The target was a salivary secreted peptide from flies of the group Schizophora, and the sequence used may represent just one domain. Its binding site combined a stretch of beta strands with two loops, one acidic and rich in glycine, the other carrying leucine, lysine and arginine.

Target sequence: MYLCSVVLLLLSTTYSINGLSGSGGEGNDYTYGSKATTDTLIARETITKSKMMLQTVTKTYTLTQAGTAKTITYIQITDLKRMRGASAEITSGGVGSTTVTIKFTSARGAGIKSQVEIWGST

The binder was a nanobody with this starting sequence: QGQLVESGGGLVQPGGSLRLSCADAGDTFEYYTMAWYRQAPGKERELVARITVSGIPIYADFVKGRFTISRDNAKSTLYLQMNSLKPEDTAMYYCARRDTRIGSPYYWGQGTRVTVSA

Folding the sequences together gives this model.
């Protein structure tokens, strides 16, 4: 349960105090699985999309592996924005699969700048 | 779930330096995004810096060049090296964490006070 404190006179100025901000917003990082020392890097991509006034924007990333596909063991999604970062969700595949599709959704009036890092094993 | 304990605050003259520490007693420190926030009297709490699970630092604009965030996963400890301190850096500084595996709410420490005055 999120609570605003007396220090916050305006709700629009609330940062993540006392757990007020749930998931999403500032610092939206997501970790799936775990990385073993023998795993190898499959992909490291920066996902960007320009903001649109008063709107959310979305972008979808789908992993495509060339050659012998590795089984994904670890996915790290890192919000590179300082404020009002995008959320992300896996919509298909992921850890245990050879592919993954990730949908990024921005905050209203903000853009997307996130890193996807994927590791796997043979 | 371990408690966050900040230390290293104090009174310092302008241009001086302080090193803040935040110890986390838990076993899962490696899965946390860690951050320093600050709140000056009469102002809203604001991000100073955060450091991702992978060790990527992200700084607020006002910090550039003066503060360095770092983490030591073996010691379950977060640091903030603050150099070239200015009176406007006077604030309560809070350590914060978020478990990236579950998208948890921020968990906040009690804070350590930094006062920069001539």
């Amino acid at each position: 349960m999120y609570l605003c404190s007396v220090v916050l006179l305006l709700l629009s100025t609330t940062y993540s105090i006392n757990g007020l901000s749930g998931s999403g917003g500032e610092g939206n990082d997501y970790t799936y699985g775990s990385k073993a020392t023998t795993d190898t890097l499959i992909a490291r991509e920066t996902i960007t999309k320009s903001k649109m006034m008063l709107q959310t924007v979305t972008k979808t990333y789908t992993l495509t592996q060339a050659g012998t596909a590795k089984t994904i063991t670890y996915i790290q999604i890192t919000d590179l924005k300082r404020m009002r970062g995008a959320s992300a969700e896996i919509t298909s595949g992921g850890v245990g699969s050879t592919t993954v599709t990730i949908k990024f959704t921005s905050a209203r009036g903000a853009g997307i700048k996130s890193q996807v890092e994927i590791w796997g094993s043979t | 779930q371990g408690q966050l304990v900040e230390s290293g605050g104090g009174l310092v003259q302008p241009g001086g330096s302080l090193r803040l520490s935040c110890a986390d007693a838990g076993d899962t420190f490696e899965y946390y995004t860690m951050a320093w926030y600050r709140q000056a009297p009469g102002k809203e709490r604001e991000l100073v810096a955060r450091i991702t699970v992978s060790g990527i630092p992200i700084y607020a604009d006002f910090v550039k060049g003066r503060f360095t965030i770092s983490r030591d996963n073996a010691k379950s400890t977060l640091y903030l090296q603050m150099n070239s301190l200015k009176p406007e850096d006077t604030a309560m500084y809070y350590c914060a964490r978020r478990d990236t595996r579950i998208g948890s709410p921020y968990y906040w420490g009690q804070g350590t006070r930094v006062t920069v005055s001539a």

Residues are numbered sequentially along each chain, rather than by an antibody scheme. All substitutions were in the binder, whose three variable loops are called CDR1, CDR2 and CDR3. The structures and binding effects described here were computed, and would need confirming by experiment.

## Trial 1: V53Y and T100F

What V53Y and T100F did to predicted binding was weaken it greatly relative to the start. Binder V53 in CDR2 had rested against target Q76. In CDR3, T100 had lain against target D29 and Y30, hydrogen bonding to target T31 through both backbone and side chain. Aromatic rings may have crowded these spots, but the variant could not be placed reliably on the target, so the starting design was kept.

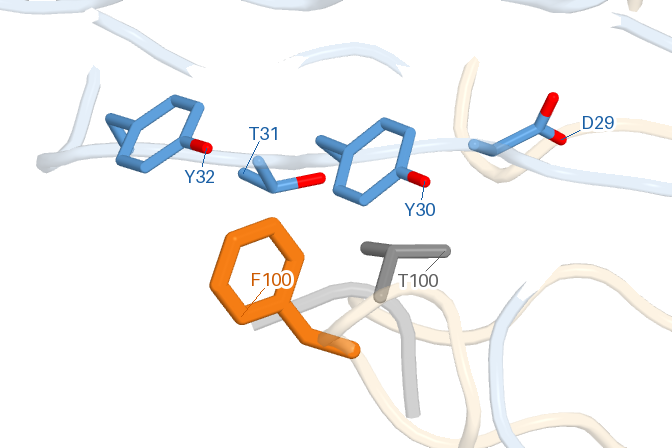
T100F is overlaid on the earlier pose near target D29, Y30 and T31, with the old side chain gray, the new one orange and target residues blue. In every panel, a dashed line is a polar contact in that particular model; the discussion ignores those that don't recur across predictions.

## Trial 2: Y31L and P105R

The predicted affinity of the variant with Y31L and P105R came out far behind that of the starting design. Binder Y31 in CDR1 had leaned on target T31, while P105 in CDR3 only grazed target S21. No dependable model of the new complex emerged. Leucine lacks tyrosine's broad face, and replacing proline can loosen a loop, so either might have contributed.

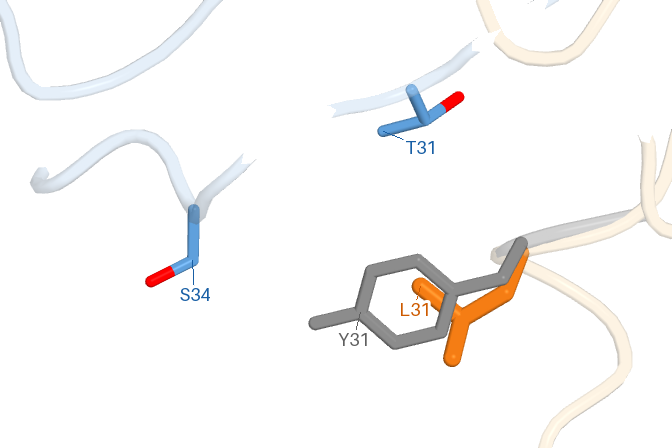
Y31L is superimposed on the earlier pose beside target T31 and S34.

## Trial 3: R101S and G103L

Carrying R101S and G103L in CDR3, the binder was severely impaired in modelled binding. Its R101 had contacted target T31, whereas its G103 had no lasting contact. The variant's placement was uncertain. Serine may have been too short to replace arginine, or the loop may have needed a backbone shape that glycine adopts more easily than leucine.

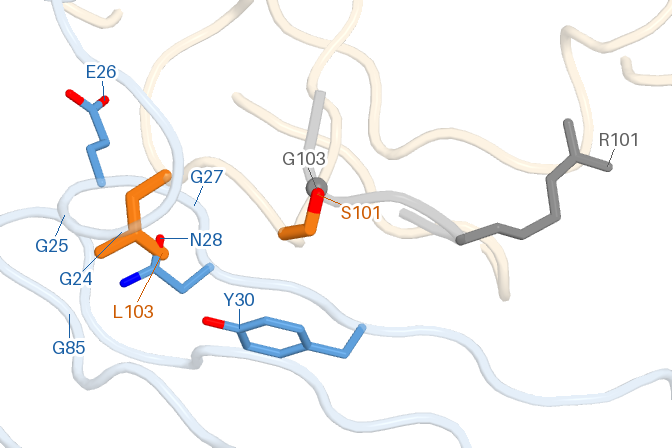
R101S and G103L are laid onto the earlier pose, with target G24 through N28 and Y30 drawn.

## Trial 4: R50Y and Y106S

R50Y and Y106S were expected to lower affinity sharply. Binder R50 in CDR2 had formed salt bridges with target D29 and D79, touched target G27, and hydrogen bonded to the target backbone at D79 and K81. Y106 in CDR3 had merely brushed target E26 and G27. The new contacts could not be established, but tyrosine's single hydroxyl seemed a poor replacement for arginine's charge and several hydrogen bond donors.

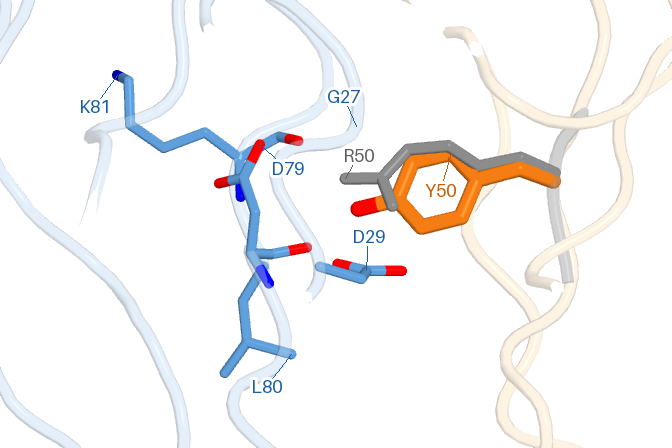
R50Y is overlaid on the earlier pose among target G27, D29, D79 and K81.

## Trial 5: Y59D and R98S

The binder was changed by Y59D and R98S, and a large predicted impairment followed. The backbone of Y59 in CDR2 had hydrogen bonded to target R82. R98 in CDR3 had bonded to target N28 and to the backbone of target E26 and G27. Serine probably could not reach that loop, although without a trustworthy structure, and with two changes at once, the cause stayed open.

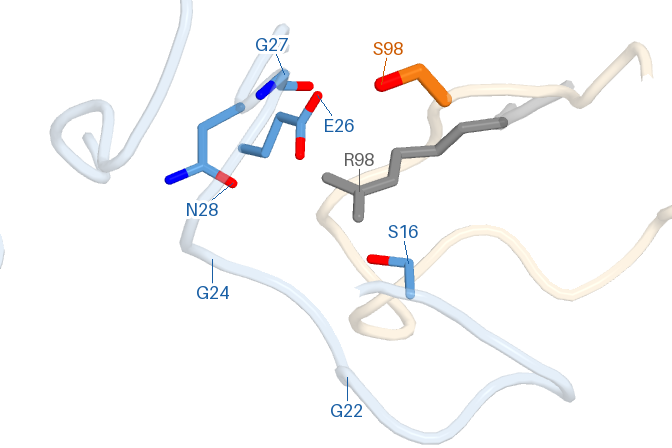
R98S is shown on the earlier pose near target E26, G27 and N28.

## Trial 6: T33R and T100K

T33R and T100K seemed to diminish computed affinity greatly. Binder T33 in CDR1 had hydrogen bonded to target D29, which binder T100 also touched. Positive charges might look suitable beside an aspartate, yet no convincing binding arrangement resulted. These positions may have depended more on a short side chain with a well-placed hydroxyl than on opposite charge.

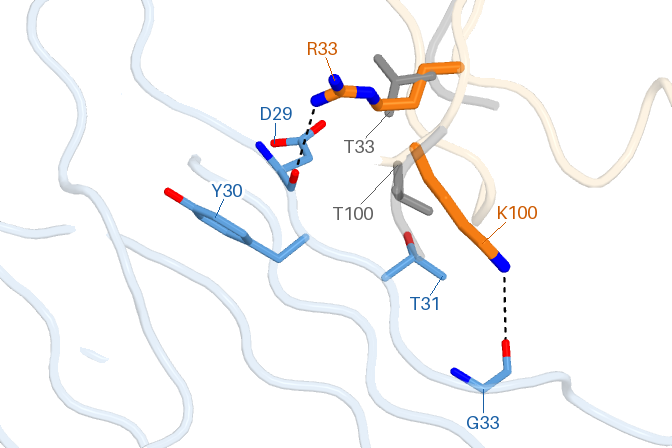
T33R and T100K appear with target D29, Y30 and T31.

## Trial 7: R50Y and T100K

The effect of R50Y with T100K was to weaken predicted binding drastically. The pair removed both the arginine that linked target D29 and D79 and the hydroxyl that bonded to target T31, and the variant's position was unresolved. Each substitution had already fared poorly with another partner, but neither had been tested alone.

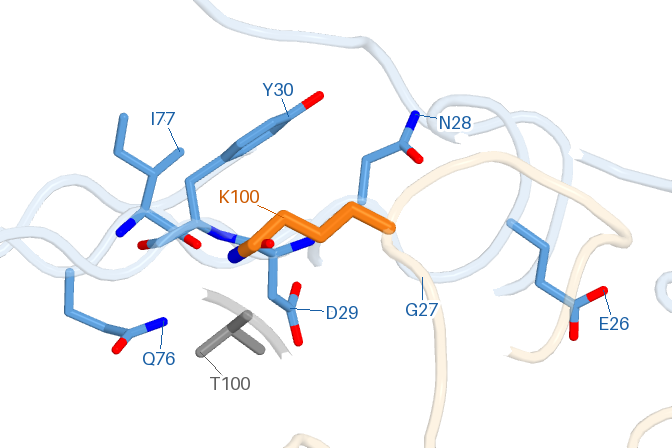
T100K is superimposed on the earlier pose near target N28, D29, Y30 and Q76.

## Trial 8: R101K and Y106E

With R101K and Y106E, modelled affinity came out far behind the start, which was still the best design so far. Lysine kept the charge of binder R101 but lacked its flat guanidinium group, which may have mattered beside target T31. Glutamate at binder position 106 might have been repelled by target E26. The modelled complex was too uncertain to check either idea.

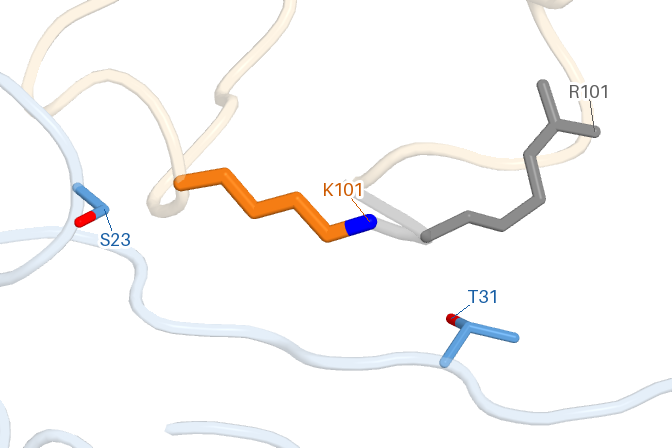
R101K is laid onto the earlier pose with target S23 and T31.

## Trial 9: M34L and G55D

Carrying M34L and G55D, the binder was improved in predicted binding relative to the start. Neither position 34 in CDR1 nor position 55 in CDR2 touched the target consistently, before or after. The binder shifted on the target, and its framework residue Y37 stopped packing against target E26.

These contacts did not explain the gain. An indirect effect on loop shape was possible, though it could not be assigned to either substitution. Both were carried forward in the new best design so far.

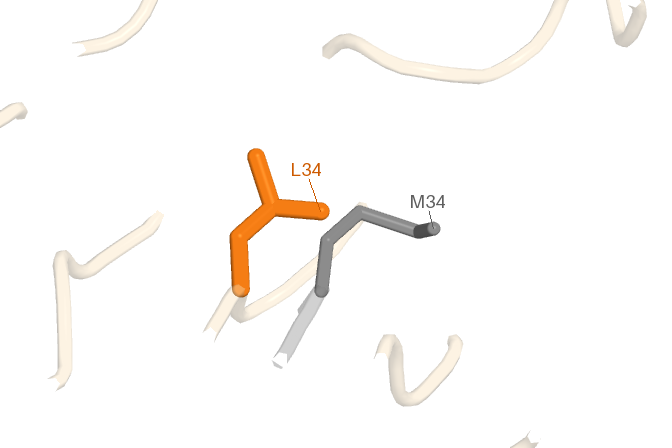
M34L is shown with no target residue near enough to be drawn.

## Trial 10: R98L and R101Y

R98L and R101Y were expected to lower affinity far below that of the best design so far. There, binder R98 hydrogen bonded to target N28 and the backbone of target G27, while binder R101 still met target T31. The variant had no reliable placement. Leucine's side chain cannot donate hydrogen bonds, so, like serine earlier, it may have released the target's glycine-rich loop.

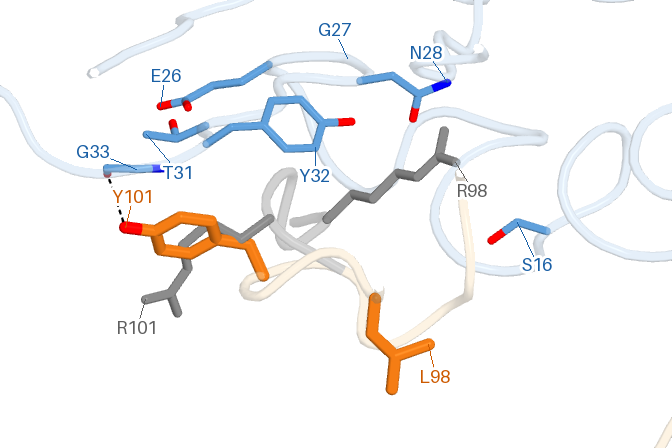
R98L and R101Y appear with target E26, G27, N28 and T31.

## Trial 11: T100R and R101K

The binder received T100R and R101K, and a steep loss in computed binding followed. Both original residues had engaged target T31, and what replaced those contacts was unclear. Arginine could in principle keep the backbone hydrogen bond made by binder T100, but its length and missing hydroxyl may have disturbed the close pairing of the two chains.

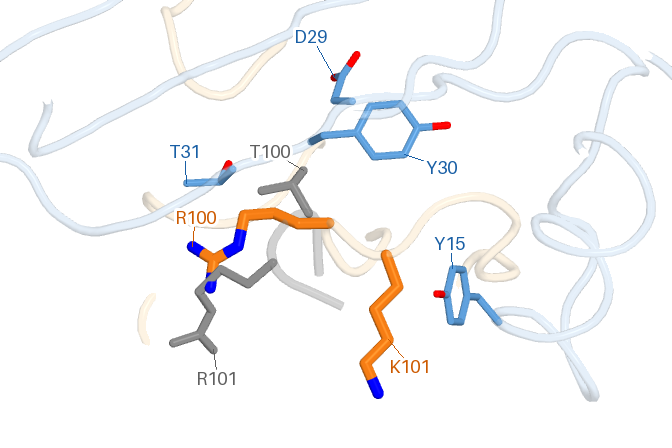
T100R and R101K are overlaid on the earlier pose beside target D29, Y30 and T31.

## Trial 12: T52S and V53P

T52S and V53P in CDR2 seemed to enhance predicted affinity greatly. Binder S52 kept threonine's packing against target T78 and added a hydrogen bond to it, while binder P53 rested on target Q76 as valine had. Dropping a methyl group may have let the hydroxyl turn toward its partner, and proline may have steadied the loop. Their contributions were not separated.

Contacts changed farther away too. In the binder's framework, Y37 gained a hydrogen bond to the backbone of target G24, and L47 settled against target G25. Binder R50 gained a bond to the backbone of that same G25 while losing its salt bridges with target D29 and D79, so those charge pairs were apparently dispensable. This became the best design so far, with both substitutions joining M34L and G55D.

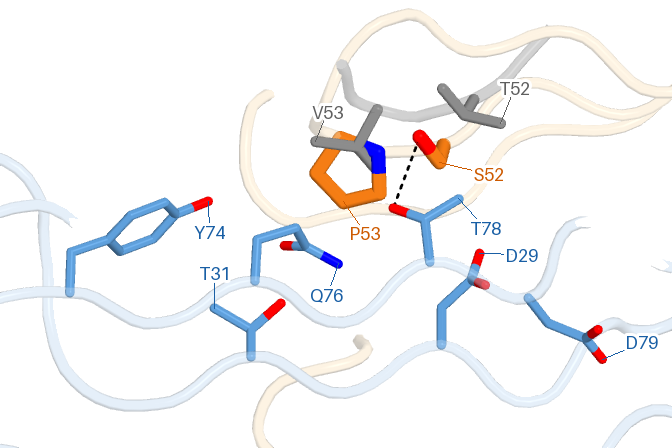
T52S and V53P are shown with target D29, Q76, T78 and D79.

## Trial 13: R98H and T100Y

What R98H and T100Y did to modelled binding was weaken it severely against the new best design so far. Binder R98 had retained its bond to the backbone of target G27, and binder T100 its contacts with target D29 through T31. No credible arrangement was found for the variant. Histidine may have lacked arginine's reach, while tyrosine holds its hydroxyl much farther out than threonine does.

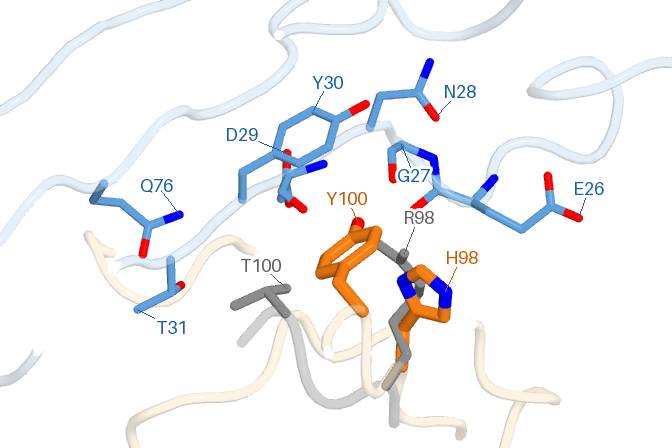
R98H and T100Y are laid onto the earlier pose along target E26 through T31.

## Trial 14: R50Y and I56Y

The computed affinity of the R50Y and I56Y variant fell far behind that of the best design so far. Binder R50 had by now been bonding to the target backbone at G25, D79, K81 and R82, and I56 in CDR2 had nestled against target T78, L80 and Q115. Although the new geometry was uncertain, tyrosine probably could not bridge both target loops, and may have fitted poorly in isoleucine's place.

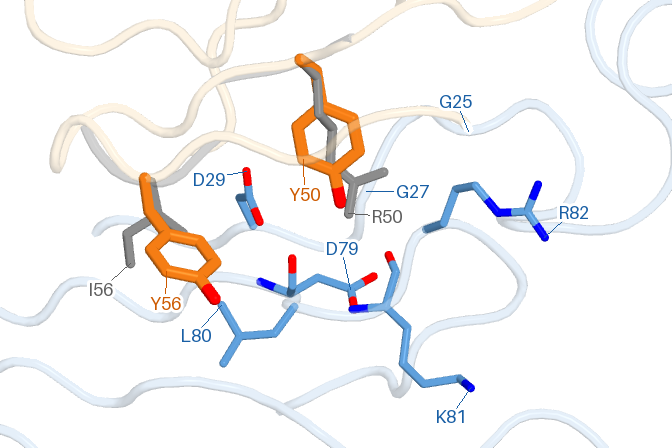
R50Y and I56Y are superimposed on the earlier pose near target G25 and D79 through R82.

## Trial 15: Y31E and P53H

With Y31E and P53H, the binder was heavily impaired in predicted binding. Its Y31 had lain across target T31, S34 and Y74, and its P53 against target Q76. The variant's contacts could not be trusted. Glutamate, like leucine before it, removed an aromatic surface, while histidine, like tyrosine before it, may have been too bulky at binder position 53.

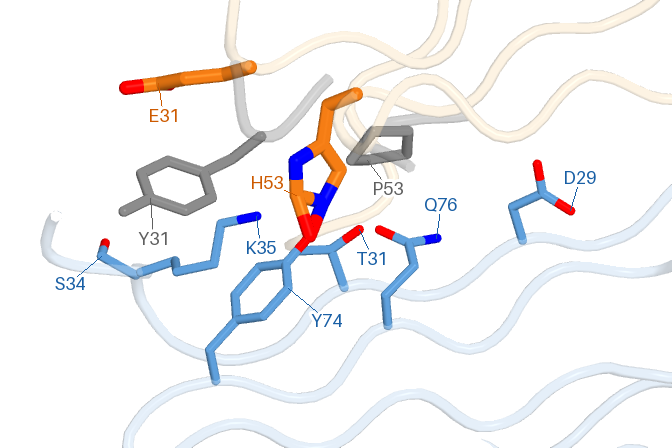
Y31E and P53H appear with target T31, S34, Y74 and Q76.

## Trial 16: R50L and T100V

R50L and T100V were expected to reduce affinity by a wide margin, and left the binder's placement in doubt. Leucine offered no side-chain donors for the target backbone that binder R50 had held. Valine matched threonine's shape but lacked the hydroxyl that bonded to target T31. Losing these polar contacts was a plausible cause, though the arginine change alone might have sufficed.

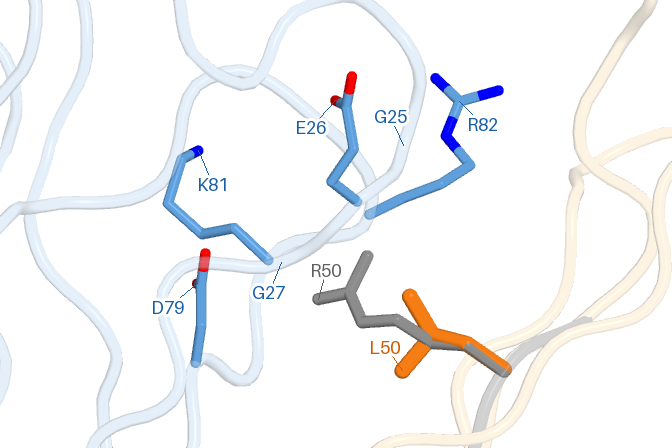
R50L is overlaid on the earlier pose among target G25, D79, K81 and R82.

## Trial 17: P53H and T100V

The binder was altered by P53H and T100V, and what followed was a large predicted impairment. The replaced residues had met target Q76 and target D29 through T31, respectively, and no secure model showed their successors' contacts. Since binder R50 was intact, losing it was not the only route to a poor result with T100V. Histidine's bulk and the missing hydroxyl both remained possible causes.

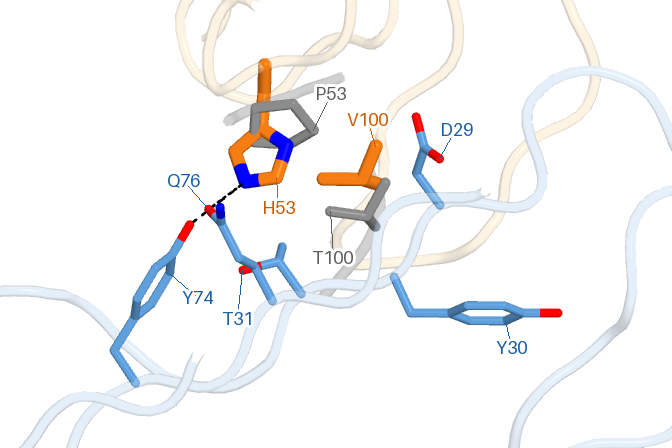
P53H and T100V are shown with target D29, Y30, T31 and Q76.

## The design and its interface

The best design overall came from trial 12. It carried M34L, T52S, V53P and G55D, ranked far above the start in predicted binding, and had a confidently modelled interface.

Final sequence: QGQLVESGGGLVQPGGSLRLSCADAGDTFEYYTLAWYRQAPGKERELVARISPSDIPIYADFVKGRFTISRDNAKSTLYLQMNSLKPEDTAMYYCARRDTRIGSPYYWGQGTRVTVSA

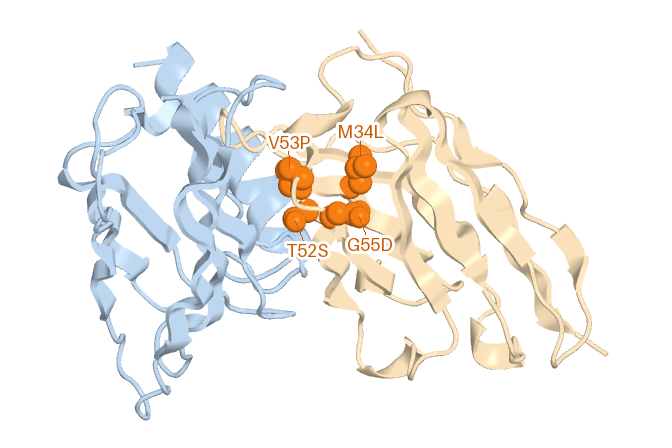
The whole final complex is shown with the target pale blue, the binder pale orange and the side chains of M34L, T52S, V53P and G55D as orange spheres.

The predictions favored a binder that reached the backbone of the target's loops with long hydrogen bond donors. Binder R50 spanned both loops and R98 held target G27, supported by binder Y37, L47 and Y106 along target G24 through E26.

Against the target's strands, they mostly favored compact side chains. The hydroxyls of binder T33, S52, S54 and T100 met target D29, T78, E117 and T31, respectively, and binder P53 sat against target Q76. Binder Y31 and R101 added packing around target T31, and binder I56 and I58 around target L80. Binder L34 and D55 were favored as a pair without steady contacts.

Because substitutions came in pairs, the needs of single positions remained inferences. On that footing, the predictions favored keeping the binder's arginines at 50, 98 and 101, its aromatic ring at 31 and its threonine at 100, with serine and proline at 52 and 53. They argued against aromatic rings at 53 or 100, and against trading short hydroxyl side chains for long positive ones simply because the target was acidic nearby.